The target is an HTH arsR-type domain-containing protein from unclassified Thermoplasmatales.

Target sequence: MQTQDVLGELNDYAGIFKLLGDPTRLHIMAILNLKELCVCELVELLSLSQSNISQHLAKLRSYSLVRERKEAQWIYYSINWERTTLLKEIMGLIRLDKDEIDAIMSFSRKDKCKI

Starting antibody Fv, numbered sequentially along each chain: VH: EVQLQESGPSLVKPSQTLSLTCSVTGDSLTSGFWSWIRKFPGNKLEYMGYILHEEDTEYHPSLKSRISITRDTSKNQYYLQLNSVTTEDTATYYCASNGTDVWGAGTTVTVSS VL: DIVLTQSPATLSVTPGDSVSLSCRASQSVSNYLHWYQQKSHESPRLLIKYADTLESGIPSRFSGSGSGTDFTLSINSVETEDFGMYFCQQIKSEITTFGGGTKLEIK

In silico complex, binder last:
Amino acid sequence: MQTQDVLGELNDYAGIFKLLGDPTRLHIMAILNLKELCVCELVELLSLSQSNISQHLAKLRSYSLVRERKEAQWIYYSINWERTTLLKEIMGLIRLDKDEIDAIMSFSRKDKCKI
Amino acid sequence: EVQLQESGPSLVKPSQTLSLTCSVTGDSLTSGFWSWIRKFPGNKLEYMGYILHEEDTEYHPSLKSRISITRDTSKNQYYLQLNSVTTEDTATYYCASNGTDVWGAGTTVTVSS
Amino acid sequence: DIVLTQSPATLSVTPGDSVSLSCRASQSVSNYLHWYQQKSHESPRLLIKYADTLESGIPSRFSGSGSGTDFTLSINSVETEDFGMYFCQQIKSEITTFGGGTKLEIK
């Protein structure tokens, strides 16, 4: 392994740790680990403003930690598992409480996205 | 409900540092992102950057070498520092909540000898 | 950088006219586009968020449409209070950008 390749990989890991070191961004990722969701669902689950959530998502997109999928007029977010194997390891350690898991899993298409 | 007010000098000499304060009422600085935006003569707007907390700031690429955004949560104020200004930095400077949701009134800064 | 090009630069109209303002992005911003109004000596005011969602308290004569790269702000029956500058903003990037603005002025 070349020294340049190792240094580039460590810089990339450091960036990922920095992004996930924010409690709100880590919480967003933990929710998305369970289910693909749109912004309005994240707003409801986290009780934060839409602009706050959207700006966190912009940071996550800039580092390619999430993917967007357009379905009709809706944009859904999911974790980009192909970004790095490190991401699977990190997210495998994060646990949400049972009530939050139940709330996330109970969302249906008909309850989605009232911007 | 959320209100922002810029304060600082209206005139700065070239090569000096521009320092501005944004005072926030109606919300805590810990609740979101806090931004600085400027409007040049001729009405062009530029998003300068934001602070979420002390370890999470981001700046416009053209400004990275000379900009700093900091905060003091005990005073509910955040600050802009722009080093090595030139006449091209003459603008109206705005602070804004959560990106650009609510804007301050703006303060005009002229960079001139 | 995502460049936003607004056209026309100036639009002269009589109150009661209906108008459309254009904002074109250099690459897709999905629906991550806001519209602002700025009157003389005032700070910008958010009108439309996420391309087509009217901000609370904004008159219903304002509407937005578009996605991807082409966006339109429409004002149905312009009122005298509507004259001023209009800006689009893309919020897809973490460092956002604004269009050059359209000045709506009385004919």

All structures and binding effects described here were predicted by computation, and none was measured.

## Variant 1: heavy-chain F33H

Heavy-chain F33, in CDR-H1, lay against target Q55 and H56 and was changed to histidine. Predicted affinity fell sharply relative to the starting design. The complex could not be modelled reliably, so there were no new contacts to inspect, but a smaller, more polar ring may cover this helical surface less well.

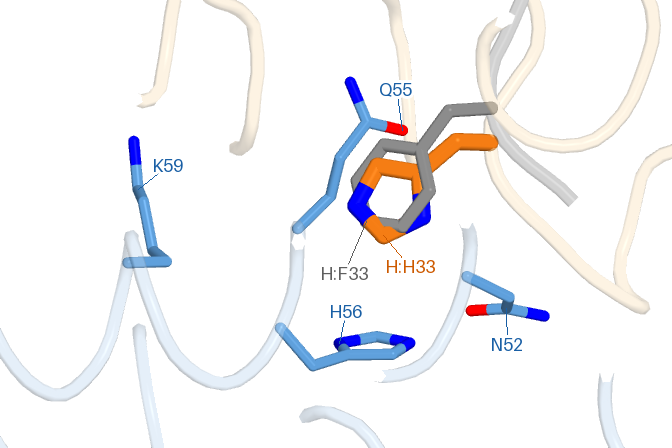
Heavy-chain F33H near target N52, Q55, H56 and K59, with the old side chain gray, the new one orange and target residues blue. Each close-up shows one of several predicted models, with close polar atoms joined by dashes; the text goes by what most predictions agree on, which may be fewer bonds.

## Variant 2: heavy-chain D101S

In CDR-H3, heavy-chain D101S replaced an aspartate that hydrogen-bonded to target S51. The variant was predicted to bind far worse than the start, and its placement was uncertain. Serine can also form hydrogen bonds, but it may lack the reach and accepting strength of the carboxylate.

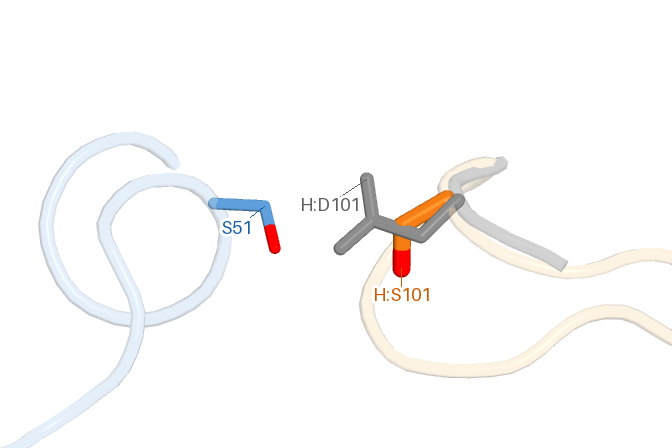
Heavy-chain D101S beside target S51, overlaid on the starting pose.

## Variant 3: heavy-chain E55D

Heavy-chain E55D shortened a CDR-H2 side chain that only grazed target K18. The mutation was predicted to be strongly deleterious and was dropped. No dependable model emerged, and so marginal a contact does not explain the loss, especially with the charge preserved.

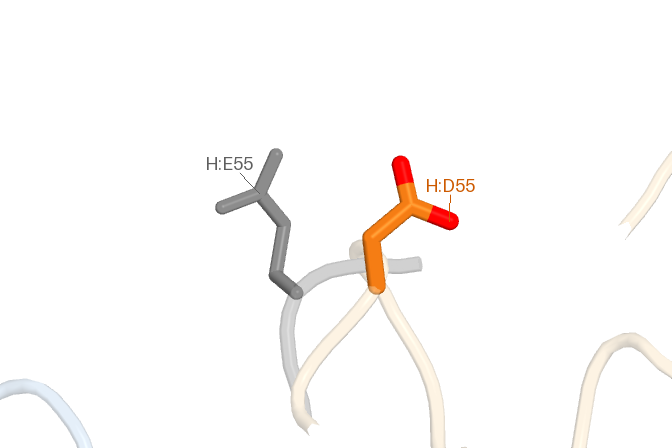
Heavy-chain E55D, with no target residue near enough to be drawn.

## Variant 4: heavy-chain S31I

Heavy-chain S31, whose backbone hydrogen-bonded to target N52 from CDR-H1, became isoleucine. Predicted affinity dropped far below that of the start, and the binding mode was unresolved. A backbone bond need not depend on the side chain, although a branched, hydrophobic one might disturb the loop that presents it.

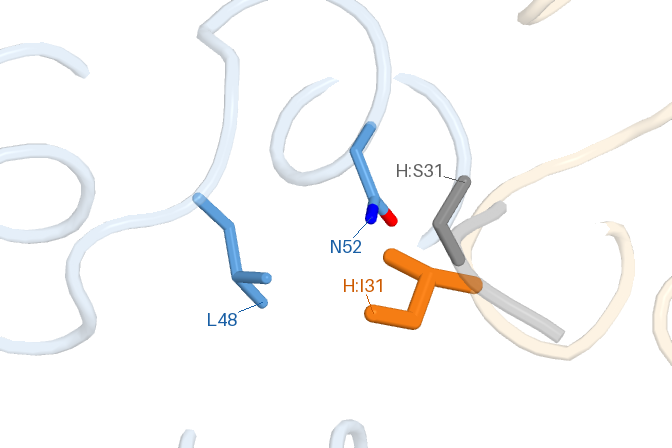
Heavy-chain S31I with target L48 and N52.

## Variant 5: heavy-chain F33S/D56F, light-chain K92R/S93R

Heavy-chain F33S/D56F removed the ring on target Q55 and H56, along with a CDR-H2 aspartate that formed salt bridges to target R25 and K59 while lying near D22. In CDR-L3, light-chain K92R/S93R changed a lysine whose backbone bonded to target R61 and a serine that brushed target A58.

Together they were predicted to weaken binding greatly, and none was kept. Without a trustworthy structure, the lost ring and negative charge were plausible causes, but I could not separate them from the other changes.

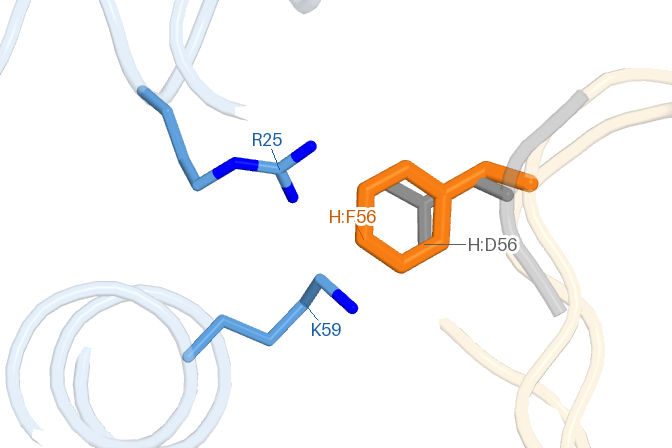
Heavy-chain D56F with target R25 and K59, superimposed on the starting pose.

## Variant 6: heavy-chain F33K

Heavy-chain F33K put lysine in place of the ring covering target Q55 and H56. It was predicted to bind much worse than the start and could not be placed with confidence. Lysine offers no flat packing face, and its charge may be unwelcome near target K59.

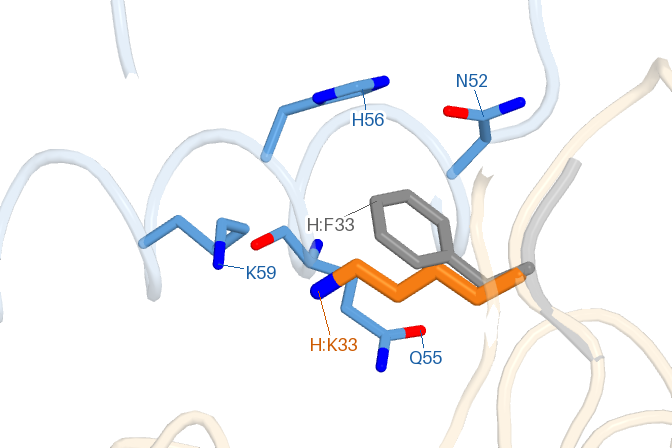
Heavy-chain F33K in the starting pose, with target N52, Q55, H56 and K59.

## Variant 7: heavy-chain F33Y

Heavy-chain F33Y added only a hydroxyl to the ring against target Q55 and H56. Predicted affinity fell steeply, and phenylalanine stayed. No reliable complex was obtained. Histidine, lysine and tyrosine all bring polar groups, so this position may need a closely fitting, nonpolar ring.

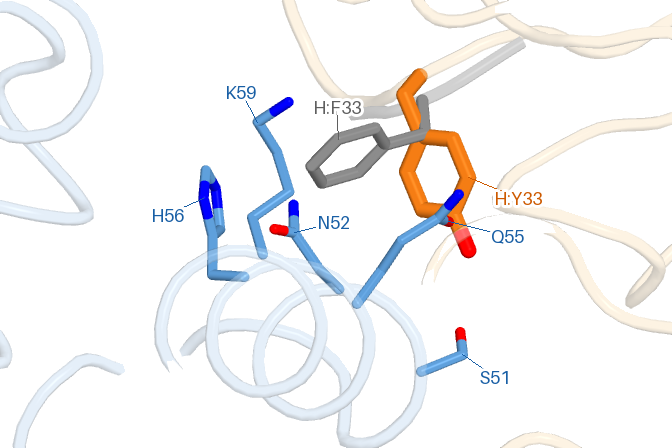
Heavy-chain F33Y overlaid on the starting pose, among target S51, N52, Q55, H56 and K59.

## Variant 8: heavy-chain G32S

Heavy-chain G32S added a side chain to a CDR-H1 position that scarcely reached target N52. This was predicted to be highly deleterious relative to the start, and the model was inconclusive. The original contact explains little, though the loop may depend on glycine's small size or backbone freedom.

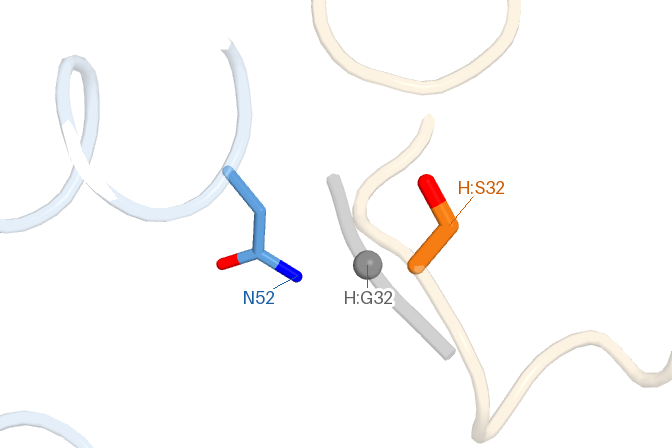
Heavy-chain G32S next to target N52, placed in the starting pose.

## Variant 9: heavy-chain Y50L/D56G, light-chain Y50N/E94R

Heavy-chain Y50L/D56G replaced a CDR-H2 tyrosine that packed against and hydrogen-bonded to target K59, and the aspartate paired with target R25 and K59. Light-chain Y50N/E94R replaced a CDR-L2 tyrosine that rested on target Q50 and bonded to S54, and a CDR-L3 glutamate that paired with target K59 and bonded to S62.

Binding was predicted to be far weaker, so the starting design stood. The bound geometry was uncertain. Stripping partners from target K59 while placing an arginine beside it probably contributed, although no mutation was isolated.

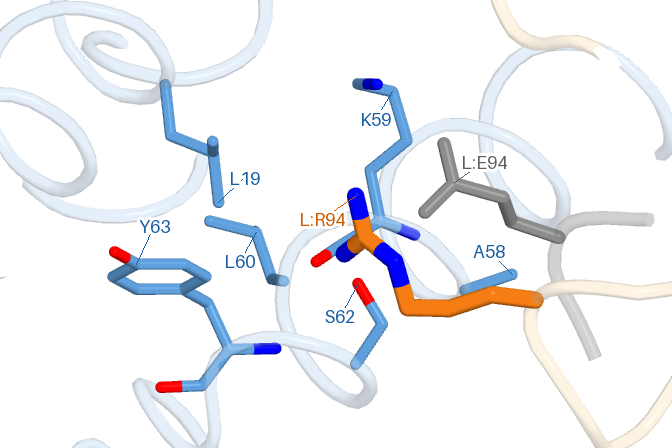
Light-chain E94R superimposed on the starting pose, near target A58, K59, S62 and Y63.

## Variant 10: heavy-chain S31K/F33Y/Y50K, light-chain S93R

Heavy-chain S31K/F33Y/Y50K altered the residues facing target N52, Q55 and H56, and K59, respectively, while light-chain S93R changed the serine skimming target A58. Predicted affinity fell far below the starting level, with no convincing arrangement of the complex. Heavy-chain F33Y had been costly alone, and added positive charge near target K59 may also have hurt.

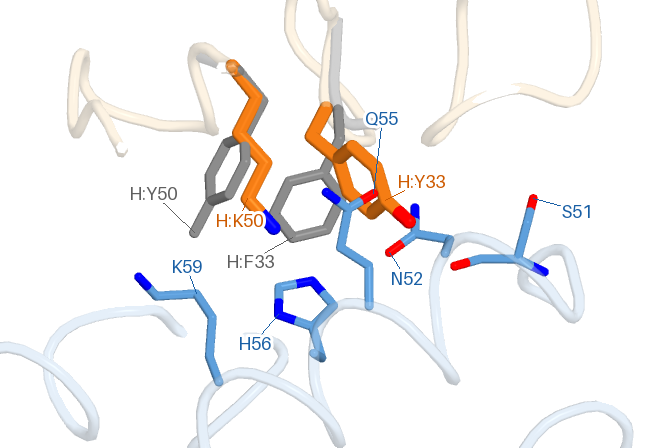
Heavy-chain F33Y/Y50K in the starting pose, with target S51, N52, Q55, H56 and K59.

## Variant 11: heavy-chain L52F/N98D, light-chain Y32H/S93G

Heavy-chain L52F/N98D changed a CDR-H2 leucine against target H56 and a CDR-H3 asparagine in faint contact with target S49, S51, N52 and Q55. Light-chain Y32H replaced a CDR-L1 tyrosine that lay against target R61, E68 and I75 and hydrogen-bonded to E68 and Y77. Light-chain S93G removed the side chain near target A58.

The combination was predicted to bind much worse and was discarded. It gave no reliable structure. Histidine may not span the distances that tyrosine did, but any of the mutations could have been responsible.

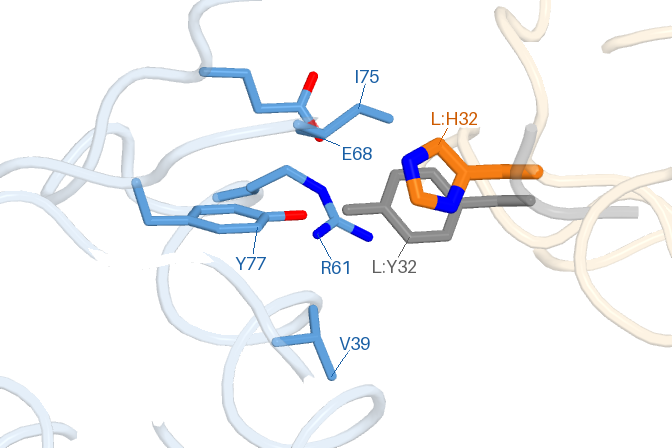
Light-chain Y32H overlaid on the starting pose, with target V39, R61, E68, I75 and Y77.

## Variant 12: heavy-chain Y50F/L52E/G99F, light-chain S30V

Heavy-chain Y50F/L52E/G99F changed the tyrosine bonded to target K59, the leucine on target H56, and a CDR-H3 glycine whose backbone bonded to target Q55. Light-chain S30V replaced a CDR-L1 serine at the fringe of target E68 and I75. Predicted affinity rose, and this became the best design so far, with all four mutations carried forward.

Heavy-chain E52 formed salt bridges with target R25 and K59 and packed along the latter, despite sitting near the like charge of target D22. Heavy-chain F50 gave up its hydrogen bond and only grazed target Q55 and K59. Heavy-chain F99 lay against target Q55 in place of the backbone bond, and light-chain V30 met target I75.

Elsewhere, heavy-chain H53 gained a hydrogen bond to the backbone of target G21 and settled against D22 and P23. Heavy-chain D56 was no longer close to target D22, while heavy-chain S31 and Y47 lost their bonds to target N52 and Q55, respectively. A carboxylate facing basic residues and extra nonpolar packing probably outweighed the losses, but the credit belongs to the whole set.

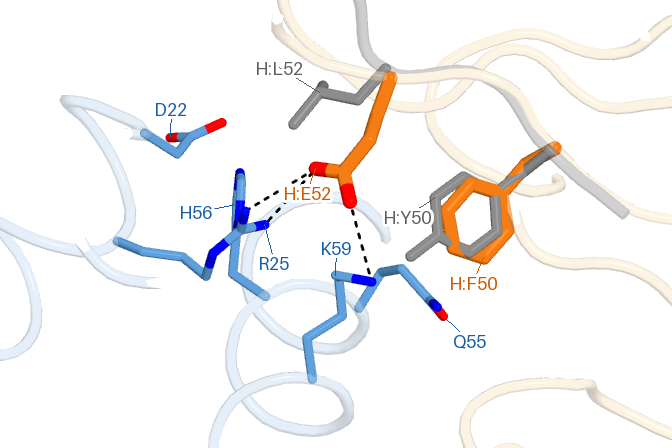
Heavy-chain Y50F/L52E with target D22, R25, Q55, H56 and K59.

## Variant 13: light-chain E94T

Light-chain E94T replaced the CDR-L3 glutamate that packed and formed a salt bridge with target K59, hydrogen-bonded to S62, and bonded through its backbone to Q55. The mutation was predicted to be beneficial relative to variant 12 and joined the best design so far.

Threonine kept the backbone bond and fitted against target A58 and K59, giving up the salt bridge and the bond to S62. Heavy-chain N98 gained a backbone bond to target S51, while heavy-chain E52 lost its packing on target K59. That lysine already had acidic partners on the heavy chain, so compact packing may have been worth more than another carboxylate that was costly to desolvate.

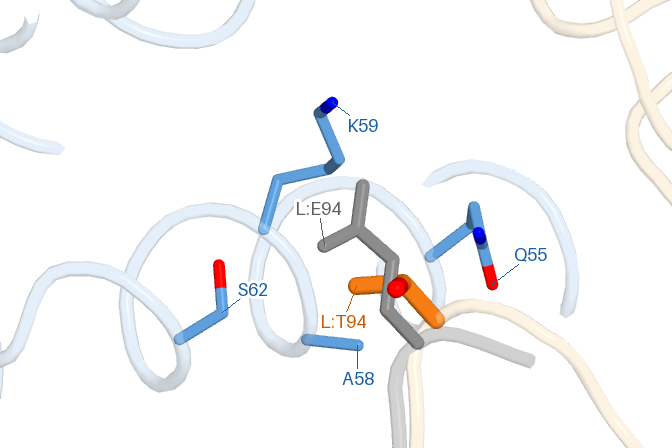
Light-chain E94T among target Q55, A58, K59 and S62.

## Variant 14: light-chain K92Y

Light-chain K92, which engaged target R61 through a backbone hydrogen bond, became tyrosine. This was predicted to strengthen binding over variant 13 and was retained.

The backbone bond survived, and the tyrosine lay against target R61 and E68 and hydrogen-bonded to E68. It partly took over from light-chain Y32, which lost its packing on target R61 and its bond to E68. Heavy-chain Y47 regained its bond to target Q55, heavy-chain F99 reached target S54, and heavy-chain N98 traded its backbone bond to target S51 for packing. Tyrosine probably suits this site because its ring can lie along an arginine without charge repulsion while its hydroxyl serves the glutamate.

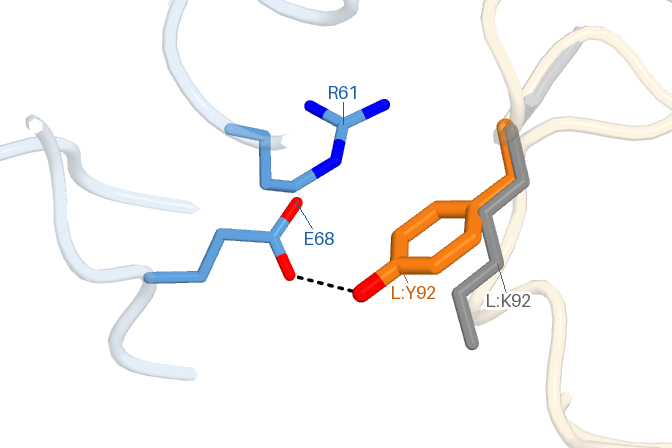
Light-chain K92Y with target R61 and E68.

## Variant 15: heavy-chain D56Y

In the best design so far, heavy-chain D56 packed against target K18 and formed salt bridges with K18 and K59. Changing it to tyrosine made predicted affinity fall sharply, so the aspartate was kept.

The tyrosine still touched target K18, but the salt bridges were gone. Contacts shifted elsewhere too: among others, heavy-chain F33 gained packing on target N52, while heavy-chain Y47 lost its bond to target Q55 and heavy-chain F50 its packing on target K59. The likeliest reading is that bulk cannot replace negative charge between these lysines.

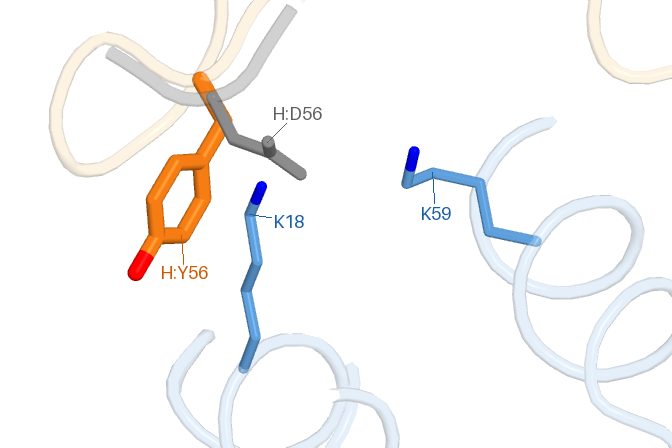
Heavy-chain D56Y with target K18 and K59.

## Variant 16: heavy-chain N98V/F99L/D101V, light-chain Y92R

Heavy-chain N98V/F99L/D101V made CDR-H3 more aliphatic. The asparagine had packed against target S51 and N52 and bonded to N52, the phenylalanine had covered target S54 and Q55 with a backbone bond to Q55, and the aspartate had touched and bonded to target S51. Light-chain Y92R replaced the ring on target R61 and E68.

The variant was predicted to bind far worse than variant 14 and was dropped. Its contacts could not be assigned reliably. Valine side chains cannot hydrogen-bond, and arginine might repel target R61, but their separate effects are unknown.

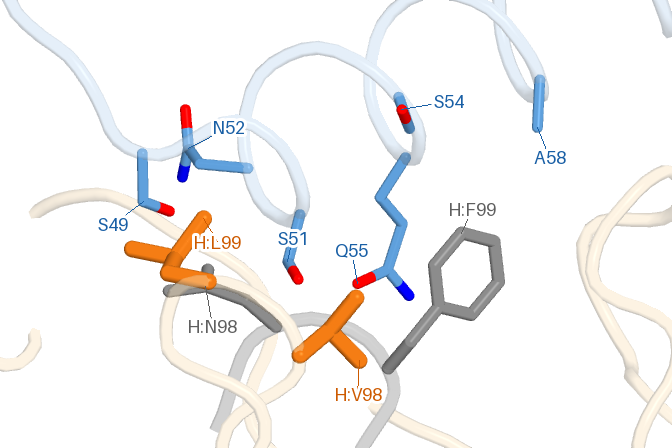
Heavy-chain N98V/F99L overlaid on the pose of variant 14, near target S51, N52, S54 and Q55.

## The final design and what the predictions favor

Variant 14 was the best overall, carrying heavy-chain Y50F/L52E/G99F and light-chain S30V/K92Y/E94T. It was predicted to bind far better than the start, with a confidently modelled interface.

Final sequence: VH: EVQLQESGPSLVKPSQTLSLTCSVTGDSLTSGFWSWIRKFPGNKLEYMGFIEHEEDTEYHPSLKSRISITRDTSKNQYYLQLNSVTTEDTATYYCASNFTDVWGAGTTVTVSS VL: DIVLTQSPATLSVTPGDSVSLSCRASQSVVNYLHWYQQKSHESPRLLIKYADTLESGIPSRFSGSGSGTDFTLSINSVETEDFGMYFCQQIYSTITTFGGGTKLEIK

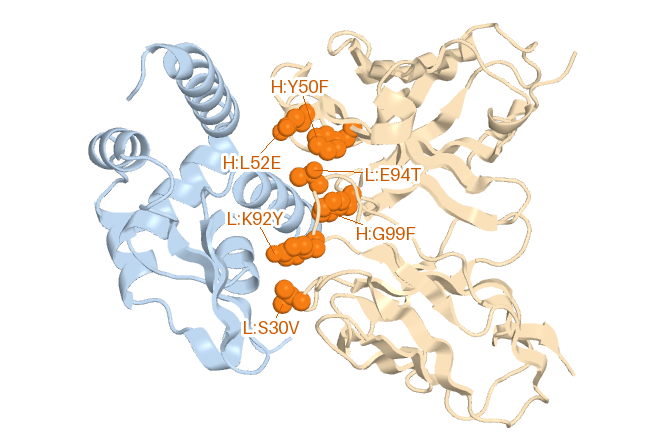
The final complex, with the target pale blue, the binder pale orange and side chains that differ from the start as orange spheres.

The predictions favor acidic side chains at heavy-chain 52, 56 and 58, facing the basic patch of target K18, R25 and K59, with the most direct evidence at position 56. Along the target helix from Q50 to K59, they favor phenylalanine at heavy-chain 33, hydrogen-bonding aspartate at heavy-chain 101, and compact threonine over glutamate at light-chain 94. Heavy-chain Y47, F50, N98 and F99 and light-chain Y50 added packing or hydrogen bonds there, though none was tested alone. Tyrosine is favored at light-chain 92, against target R61 and E68, with light-chain V30 and Y32 meeting target I75 and Y77 nearby.

The predictions argue against polar replacements for heavy-chain F33, removing the carboxylates of heavy-chain D56 or D101 and, less certainly, adding positive charge near target K59 or R61. Positions with little side-chain contact also deserve caution, since heavy-chain S31I, G32S and E55D were each predicted to weaken binding greatly.